Designing a nanobody against an anti-sigma factor antagonist

The target is an anti-sigma factor antagonist from a Gammaproteobacteria bacterium: MTVWRTRNEPDRHRARRSNARHATPAVLGLTCRQEAPMEIATERDGGTLLLTVSGRIDGLNAHEFQDSATGAIEDADGHVILDFENVSYISSAGLRAVLLIAKTVRERHAQFAVCSLTKLVDEVFRISGFDNIVPIHETRAAAVAAAQR

The starting nanobody, numbered sequentially rather than by an antibody scheme: DVQLVESGGGLVQPGGSLRLSCAASGRSISNYTMGWFRQAPGKAREFVVAILLLGQTQDAVSLEGRFTISRDNAKNTVYLQINSLRPEDTAVYYCASADPTQTTAFAQGEGIDYWGQGTLVTVSS

Predicted complex (target, then binder):
């Protein structure tokens, strides 16, 4: 087992390792699938752009999610925060979209963070190792406070 | 289609330094996790360093910070700077590429899509 460290790591919310229990989504063959619309609400305070994301992020809407988030960014935004409080599900395509949004923010010389992960989404982030890539805060208040520093 | 070609290996004396290169084709390194592994004679391949999509780097703690990864996206090339070389650093060094969402797996040598052919570094007095 390799022991490693991450350098230039974002503000850390280190989760303890846990045994992987793969929660497979229950797909019932006779159940009509209902999807809540994915929505992004924009708030801005000073140099901080706050994007509140709602719904599910999957392969059907990941490109729309990415385009909407990056399109909201303005030159004066020094910090971009994705608030995931109302995000109930994220697929691998959604994770890639988050990374590409973060890359765009970095290319603009701005800071990027995610906050308020639901329990299910938090587990997906931790299993994939996303906490080594993007800063994650437990609350909107914590993310905003980090942006003020 | 995707190829990773390492170069820069050779014979160096203990205490010396060496820079290895990995030229990638068929994928843009700016969109993937890139890194280096090594395999000493008679030993298992082991993780050395990685650079993540957003520029964070990871390095094996046992290597005491002597190994540094960097990249040049315009040249589609990653580099390994090896300082304070020791005889135990003698190994074939491999470049590796993986999906940017698999950072924990990468450091464990898992989920790697492509490997280079390797370049030999020999450290001897």
């Amino acid at each position: 087992m390799t022991v490693w460290r991450t350098r230039n790591e974002p503000d850390r919310h280190r989760a303890r390792r846990s045994n992987a229990r793969h929660a497979t989504p229950a797909v019932l063959g006779l159940t009509c699938r209902q999807e809540a619309p994915m929505e992004i609400a924009t708030e801005r305070d000073g140099g901080t752009l706050l994007l509140t994301v709602s719904g599910r992020i999957d392969g059907l809407n990941a490109h729309e999610f990415q385009d909407s988030a990056t399109g909201a960014i303005e030159d004066a935004d020094g910090h971009v925060i994705l608030d995931f409080e109302n995000v109930s599900y994220i697929s691998s395509a959604g994770l890639r979209a988050v990374l590409l949004i973060a890359k765009t923010v970095r290319e603009r010389h701005a800071q990027f963070a995610v906050c308020s992960l639901t329990k299910l989404v938090d587990e997906v982030f931790r299993i994939s190792g996303f906490d080594n890539i993007v800063p994650i805060h437990e609350t909107r208040a914590a993310a905003v406070a980090a942006a003020q520093r | 289609d995707v190829q990773l070609v390492e170069s820069g290996g050779g014979l160096v004396q203990p205490g010396g330094s060496l820079r290895l290169s990995c030229a990638a084709s068929g994928r843009s390194i700016s969109n993937y996790t890139m890194g280096w592994f090594r395999q000493a004679p008679g030993k298992a391949r082991e993780f050395v360093v990685a650079i993540l999509l957003l520029g964070q780097t990871q390095d094996a703690v046992s290597l005491e910070g002597r190994f540094t990864i960097s990249r040049d996206n315009a040249k589609n090339t990653v580099y390994l700077q090896i300082n304070s070389l020791r005889p135990e650093d003698t190994a074939v060094y491999y470049c590796a590429s993986a999906d940017p969402t698999q950072t924990t797996a990468f450091a464990q040598g898992e989920g790697i899509d492509y490997w280079g052919q390797g370049t030999l570094v020999t450290v001897s007095s």

Every structure and binding outcome here comes from computational prediction, not from measurement.

1. Problem: Is L54A, in the binder's CDR2 loop, likely to be harmful to binding? Solution: Yes, it is predicted to be harmful. Leu54 lies against the target's Ala102, Lys103 and Ile133, and its backbone hydrogen-bonds to target Arg106. With alanine, no reliable binding pose emerges, perhaps because a methyl group cannot fill leucine's place on this helical surface. The starting design remains the current lead.

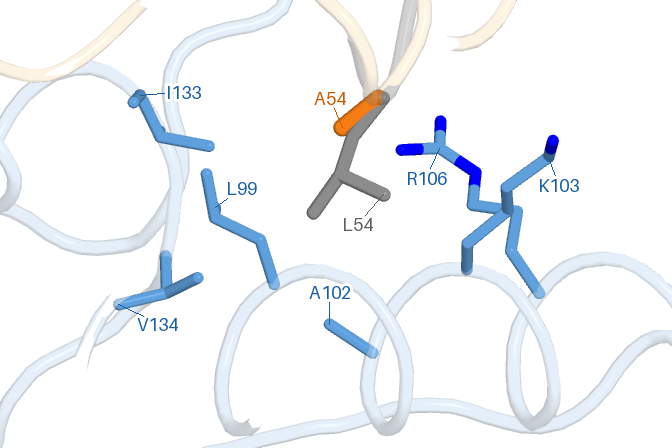
L54A laid onto the earlier pose, with the old side chain gray, the new one orange, and target residues including Ala102, Lys103 and Ile133 blue. Here and below, any dashes link polar atoms that lie close in one sampled model; some don't hold up in repeat predictions, and the text doesn't count them.

2. Problem: Does binding survive L54M intact? Solution: No, predicted binding weakens. Methionine is hydrophobic and close to leucine in size, yet it too leaves the binder's placement uncertain. Together with the alanine result, this suggests that leucine's branched shape matters here. Leu54 stays.

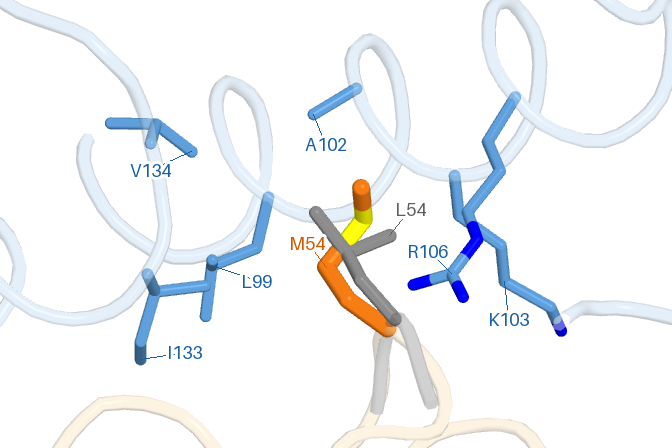
L54M, shown with target Ala102, Lys103, Arg106 and Ile133.

3. Problem: How would you summarise the binding consequence of D99E, in CDR3? Solution: Reduced binding is predicted. The binder's Asp99 only grazes target Arg96. Glutamate keeps the charge and adds reach, but the complex cannot be modelled with confidence, so the contacts offer no explanation. The change is set aside.

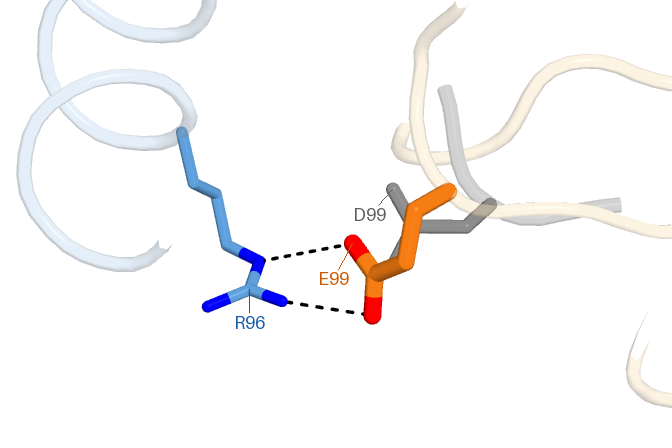
D99E, shown with target Arg96.

4. Problem: Is G55D, in CDR2, likely to harm binding? Solution: No, it is predicted to help. Gly55 hardly reaches target Asn8, whereas aspartate rests against target Arg106, where its negative charge plausibly suits the positive side chain. Binder Leu52 also gains contact with target Ile133, although the binder's Gln58 and Thr103 each lose a hydrogen bond and its Pro100 leaves target Leu99. G55D enters the current lead.

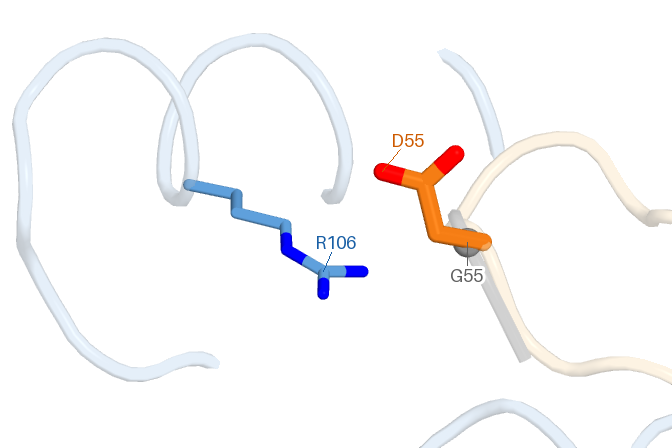
G55D, shown with target Arg106.

5. Problem: Does binding survive the neighboring change Q56K intact? Solution: No, it is expected to weaken. Gln56 touches target Thr6, Asn8 and Ile133 and hydrogen-bonds to the Ile133 backbone. Lysine keeps only the packing against Ile133. Glutamine's length and amide seem suited to linking the target's N-terminal loop with that helical residue, and Gln56 is retained.

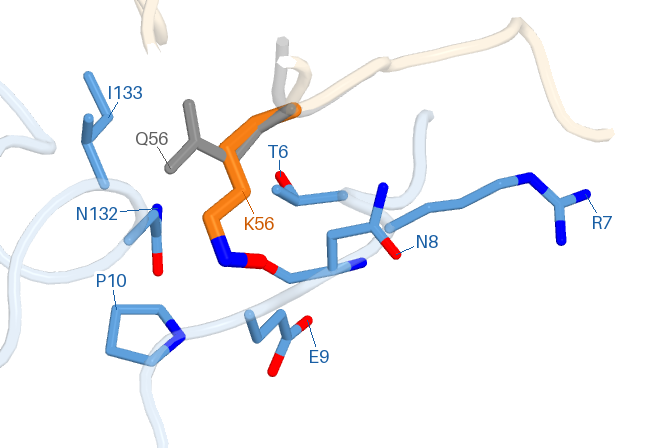
Q56K, shown with target Thr6, Asn8 and Ile133.

6. Problem: What is the binding consequence of Q58Y, also in CDR2? Solution: Binding is predicted to fall. Tyrosine meets target Trp4 and Thr6 just as glutamine does, but the adjacent binder residue Asp59 loses its packing and salt bridge with target Arg5. The ring finds no new partner and may disturb how this stretch lies along the target's loop. Gln58 stays.

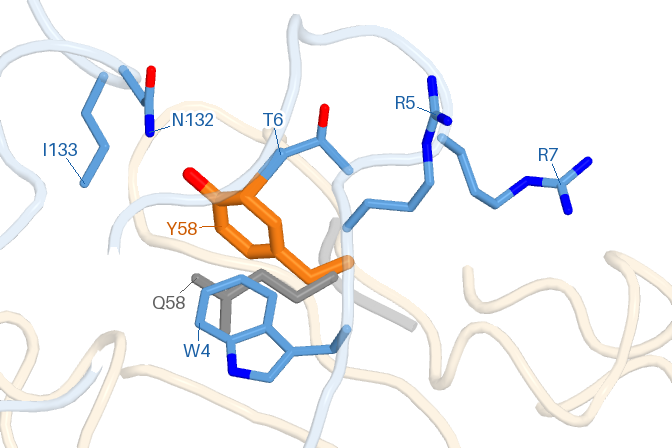
Q58Y, shown with target Trp4, Arg5 and Thr6.

7. Problem: Is D55H likely to be harmful to binding? Solution: Yes, the prediction is unfavorable. Histidine still leans on target Arg106, and binder Pro100 even regains target Leu99, so lost packing does not explain the result. Charge may: neither histidine nor the original glycine offers arginine a negative partner. The current lead keeps Asp55.

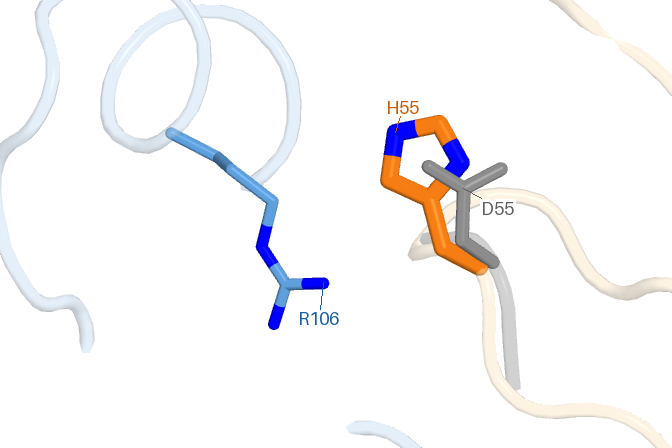
D55H, shown with target Arg106.

8. Problem: Does binding survive D99E intact when the current lead carries G55D? Solution: Yes, and it is predicted to improve. In this background, binder Asp99 already forms a salt bridge with target Arg96. Glutamate preserves it, while binder Gln56 loses contact with target Asn8, so the contacts do not account for the gain. The contrast with step 3 suggests that a change's value depends on the design that receives it. D99E is carried forward.

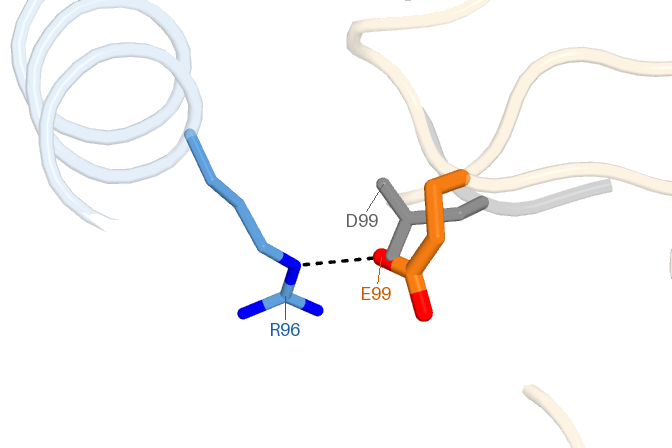
D99E in the G55D background, shown with target Arg96.

9. Problem: How would you summarise the effect of T103V, in CDR3? Solution: Enhanced binding is predicted. Thr103 hydrogen-bonds to the backbone of target Ser128 and touches target Ile133. Valine replaces the hydroxyl with a methyl group and nestles against target Gly129 and Ile133. Binder Thr104 now makes a backbone hydrogen bond to Ser128, and binder Gln58 recovers its bond to target Thr6. A nonpolar side chain appears to suit this spot, and T103V joins the current lead.

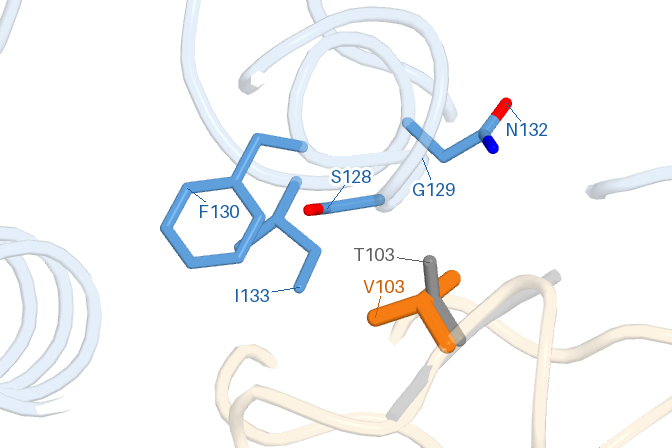
T103V, shown with target Ser128, Gly129 and Ile133.

10. Problem: Is Q58E likely to harm binding? Solution: Yes, harm is expected. Gln58 sits against target Trp4 and Thr6 and hydrogen-bonds to the latter, while glutamate merely brushes target Asn132. Binder Asp59 loses its packing with target Arg5 and its salt bridge to Arg7, and binder Thr101 leaves target Phe130. Taken with step 6, this suggests that the position prefers a neutral, slender side chain. Gln58 is kept.

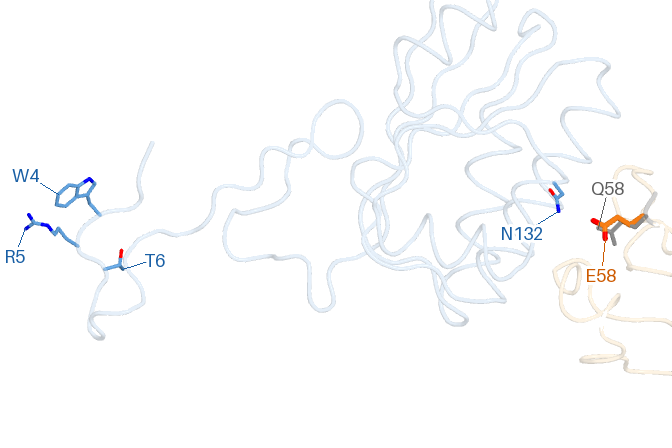
Q58E, shown with target Trp4, Thr6 and Asn132.

11. Problem: Does binding survive L52N, in CDR2, intact? Solution: Yes, and predicted binding improves greatly. Leu52 contacts target Ile133, but asparagine contacts target Trp4, and the binder settles into a shifted pose. Its Asn31, Ala50 and Asp55 pick up packing with target Leu100, Trp4 and Arg106, respectively. Its framework residue Phe47 releases target Thr2 and Trp4, and its Leu54 releases Ile133. The benefit may come from this whole rearrangement more than from any single contact. L52N is carried forward.

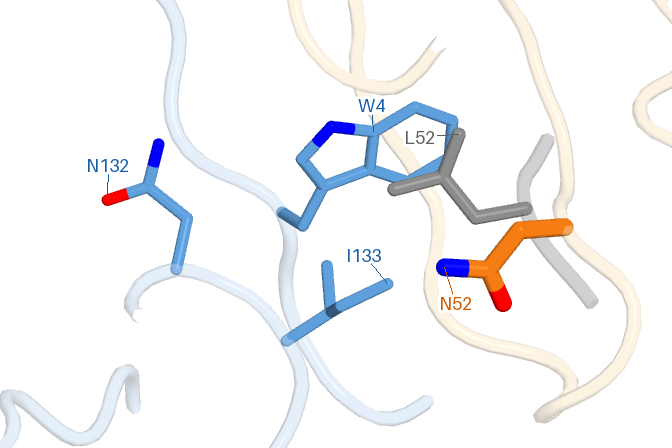
L52N, shown with target Trp4, Asn132 and Ile133.

12. Problem: What does Q56T mean for binding? Solution: Reduced binding is predicted. In the shifted pose, Gln56 spans target Trp4, Arg5, Thr6 and Ile133, still hydrogen-bonding to the Ile133 backbone. Threonine retains only the Ile133 packing. Binder Ala50 and Asn52 come away from Trp4, and binder Thr57 moves its backbone hydrogen bond from target Arg5 to Arg7. Like lysine, threonine apparently cannot reproduce glutamine's bridge, so Gln56 stays.

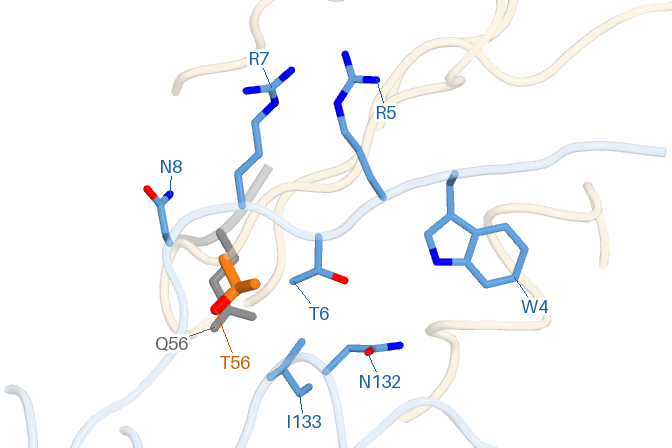
Q56T, shown with target Trp4, Arg5, Thr6 and Ile133.

13. Problem: Is D59F, in CDR2, likely to be harmful to binding? Solution: No, it is predicted to be about neutral. Asp59 forms a salt bridge with target Arg5, whereas phenylalanine finds no lasting contact with the target. That bridge seems dispensable in this pose, as can happen when water solvates the separated charges well. With no clear gain, the current lead keeps Asp59.

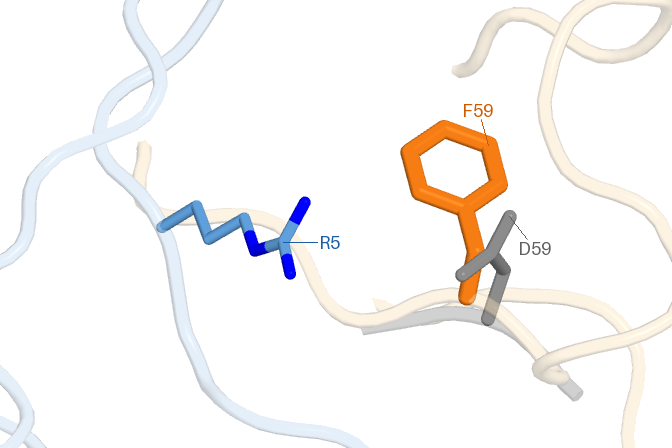
D59F, shown with target Arg5.

14. Problem: Does binding survive P100L, in CDR3, intact? Solution: No, predicted binding weakens severely. The binder's Pro100 rests on the target's Leu99, and replacing it with leucine leaves no dependable pose. Leucine could also offer a hydrophobic contact, so the likelier loss is proline's compact ring and its restraint on the loop's shape. Pro100 is retained.

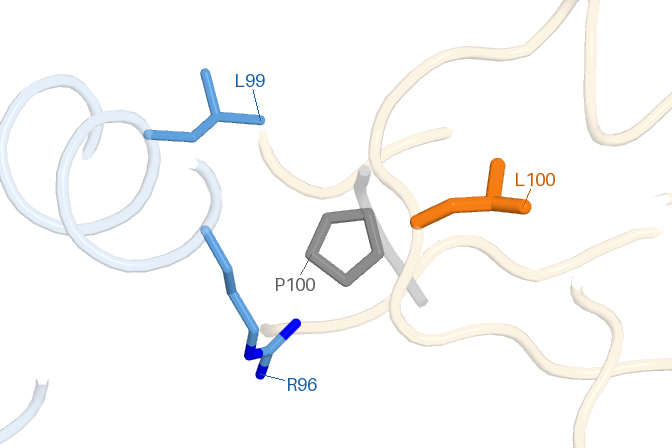
P100L, shown with target Arg96 and Leu99.

15. Problem: How would you summarise the binding consequence of I51R, in CDR2? Solution: Predicted binding is essentially unaltered. Isoleucine and arginine both only skim target Trp4, though binder Asn31 loses its packing with target Leu100. So marginal a role at the interface may explain why a large chemical difference matters little. The change is not adopted.

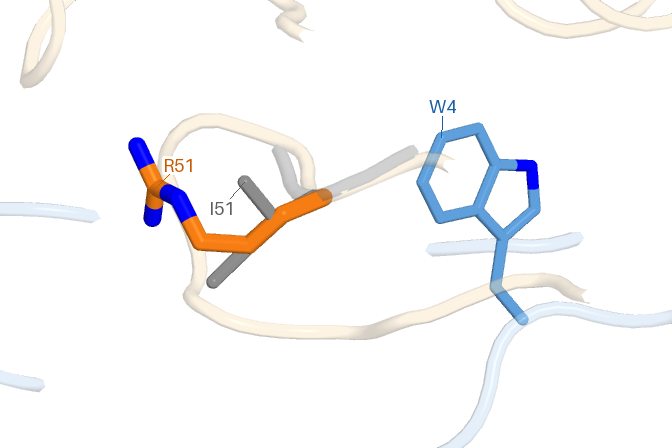
I51R, shown with target Trp4.

16. Problem: Is N52V likely to harm binding? Solution: Yes, it is predicted to be very harmful. Valine trades asparagine's contact with target Trp4 for target Ile133, and the binder moves. Binder Phe47 returns to Trp4 and Leu54 to Ile133, while binder Ala50 and Gln56 lose Trp4, and Gln56 also loses target Arg5. Valine and leucine, both aliphatic, seem to draw position 52 toward Ile133 and a less favorable arrangement. Asn52 stays.

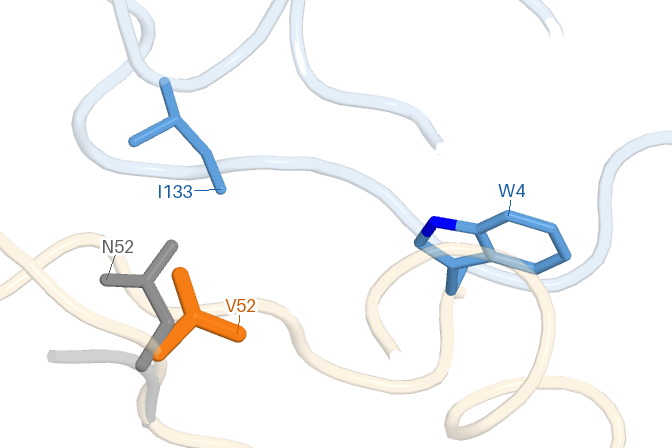
N52V, shown with target Trp4 and Ile133.

17. Problem: Does binding survive T33L, in CDR1, intact? Solution: Yes, it is predicted to stay about the same. Thr33 scarcely meets target Trp4, whereas leucine packs against it. New hydrogen bonds also join the backbone of binder Ser30 to target Lys103, and the backbones of binder Val103 and Thr104 to that of target Ser128. The added contacts bring no evident advantage, and the change is left out.

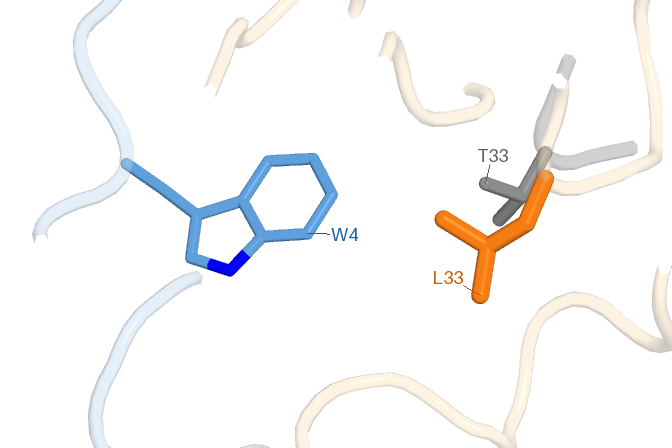
T33L, shown with target Trp4.

The best design overall carries L52N+G55D+D99E+T103V, has a confidently modelled interface, and is predicted to bind far better than the start: DVQLVESGGGLVQPGGSLRLSCAASGRSISNYTMGWFRQAPGKAREFVVAINLLDQTQDAVSLEGRFTISRDNAKNTVYLQINSLRPEDTAVYYCASAEPTQVTAFAQGEGIDYWGQGTLVTVSS

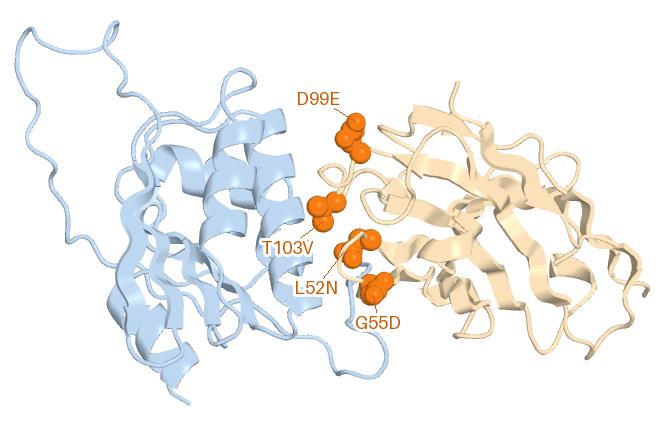
The whole final complex, with the target pale blue, the binder pale orange, and the side chains of L52N+G55D+D99E+T103V as orange spheres.

The predictions favor a binder that holds both the target's N-terminal loop and its helical surface. Target Trp4 is a hub, met by binder Ala50, Asn52, Gln56, Gln58 and Val103. Neutral amides fare best at binder positions 52, 56 and 58, with Gln56 also hydrogen-bonding to the backbone of target Ile133.

Along the helices, the predictions favor nonpolar packing flanked by acidic side chains. Binder Leu53, Leu54 and Pro100 cover target Leu99, Ala102 and Lys103, while binder Val103 meets target Gly129, Phe130 and Ile133. Binder Asp55 pairs with target Arg106, and binder Glu99, favored once Asp55 is present, pairs with target Arg96.

In the binder, the predictions argue most strongly against an aliphatic residue at 52 and against replacing Pro100 with leucine. They also disfavor alanine or methionine at 54, glycine or histidine at 55, lysine or threonine at 56, and tyrosine or glutamate at 58.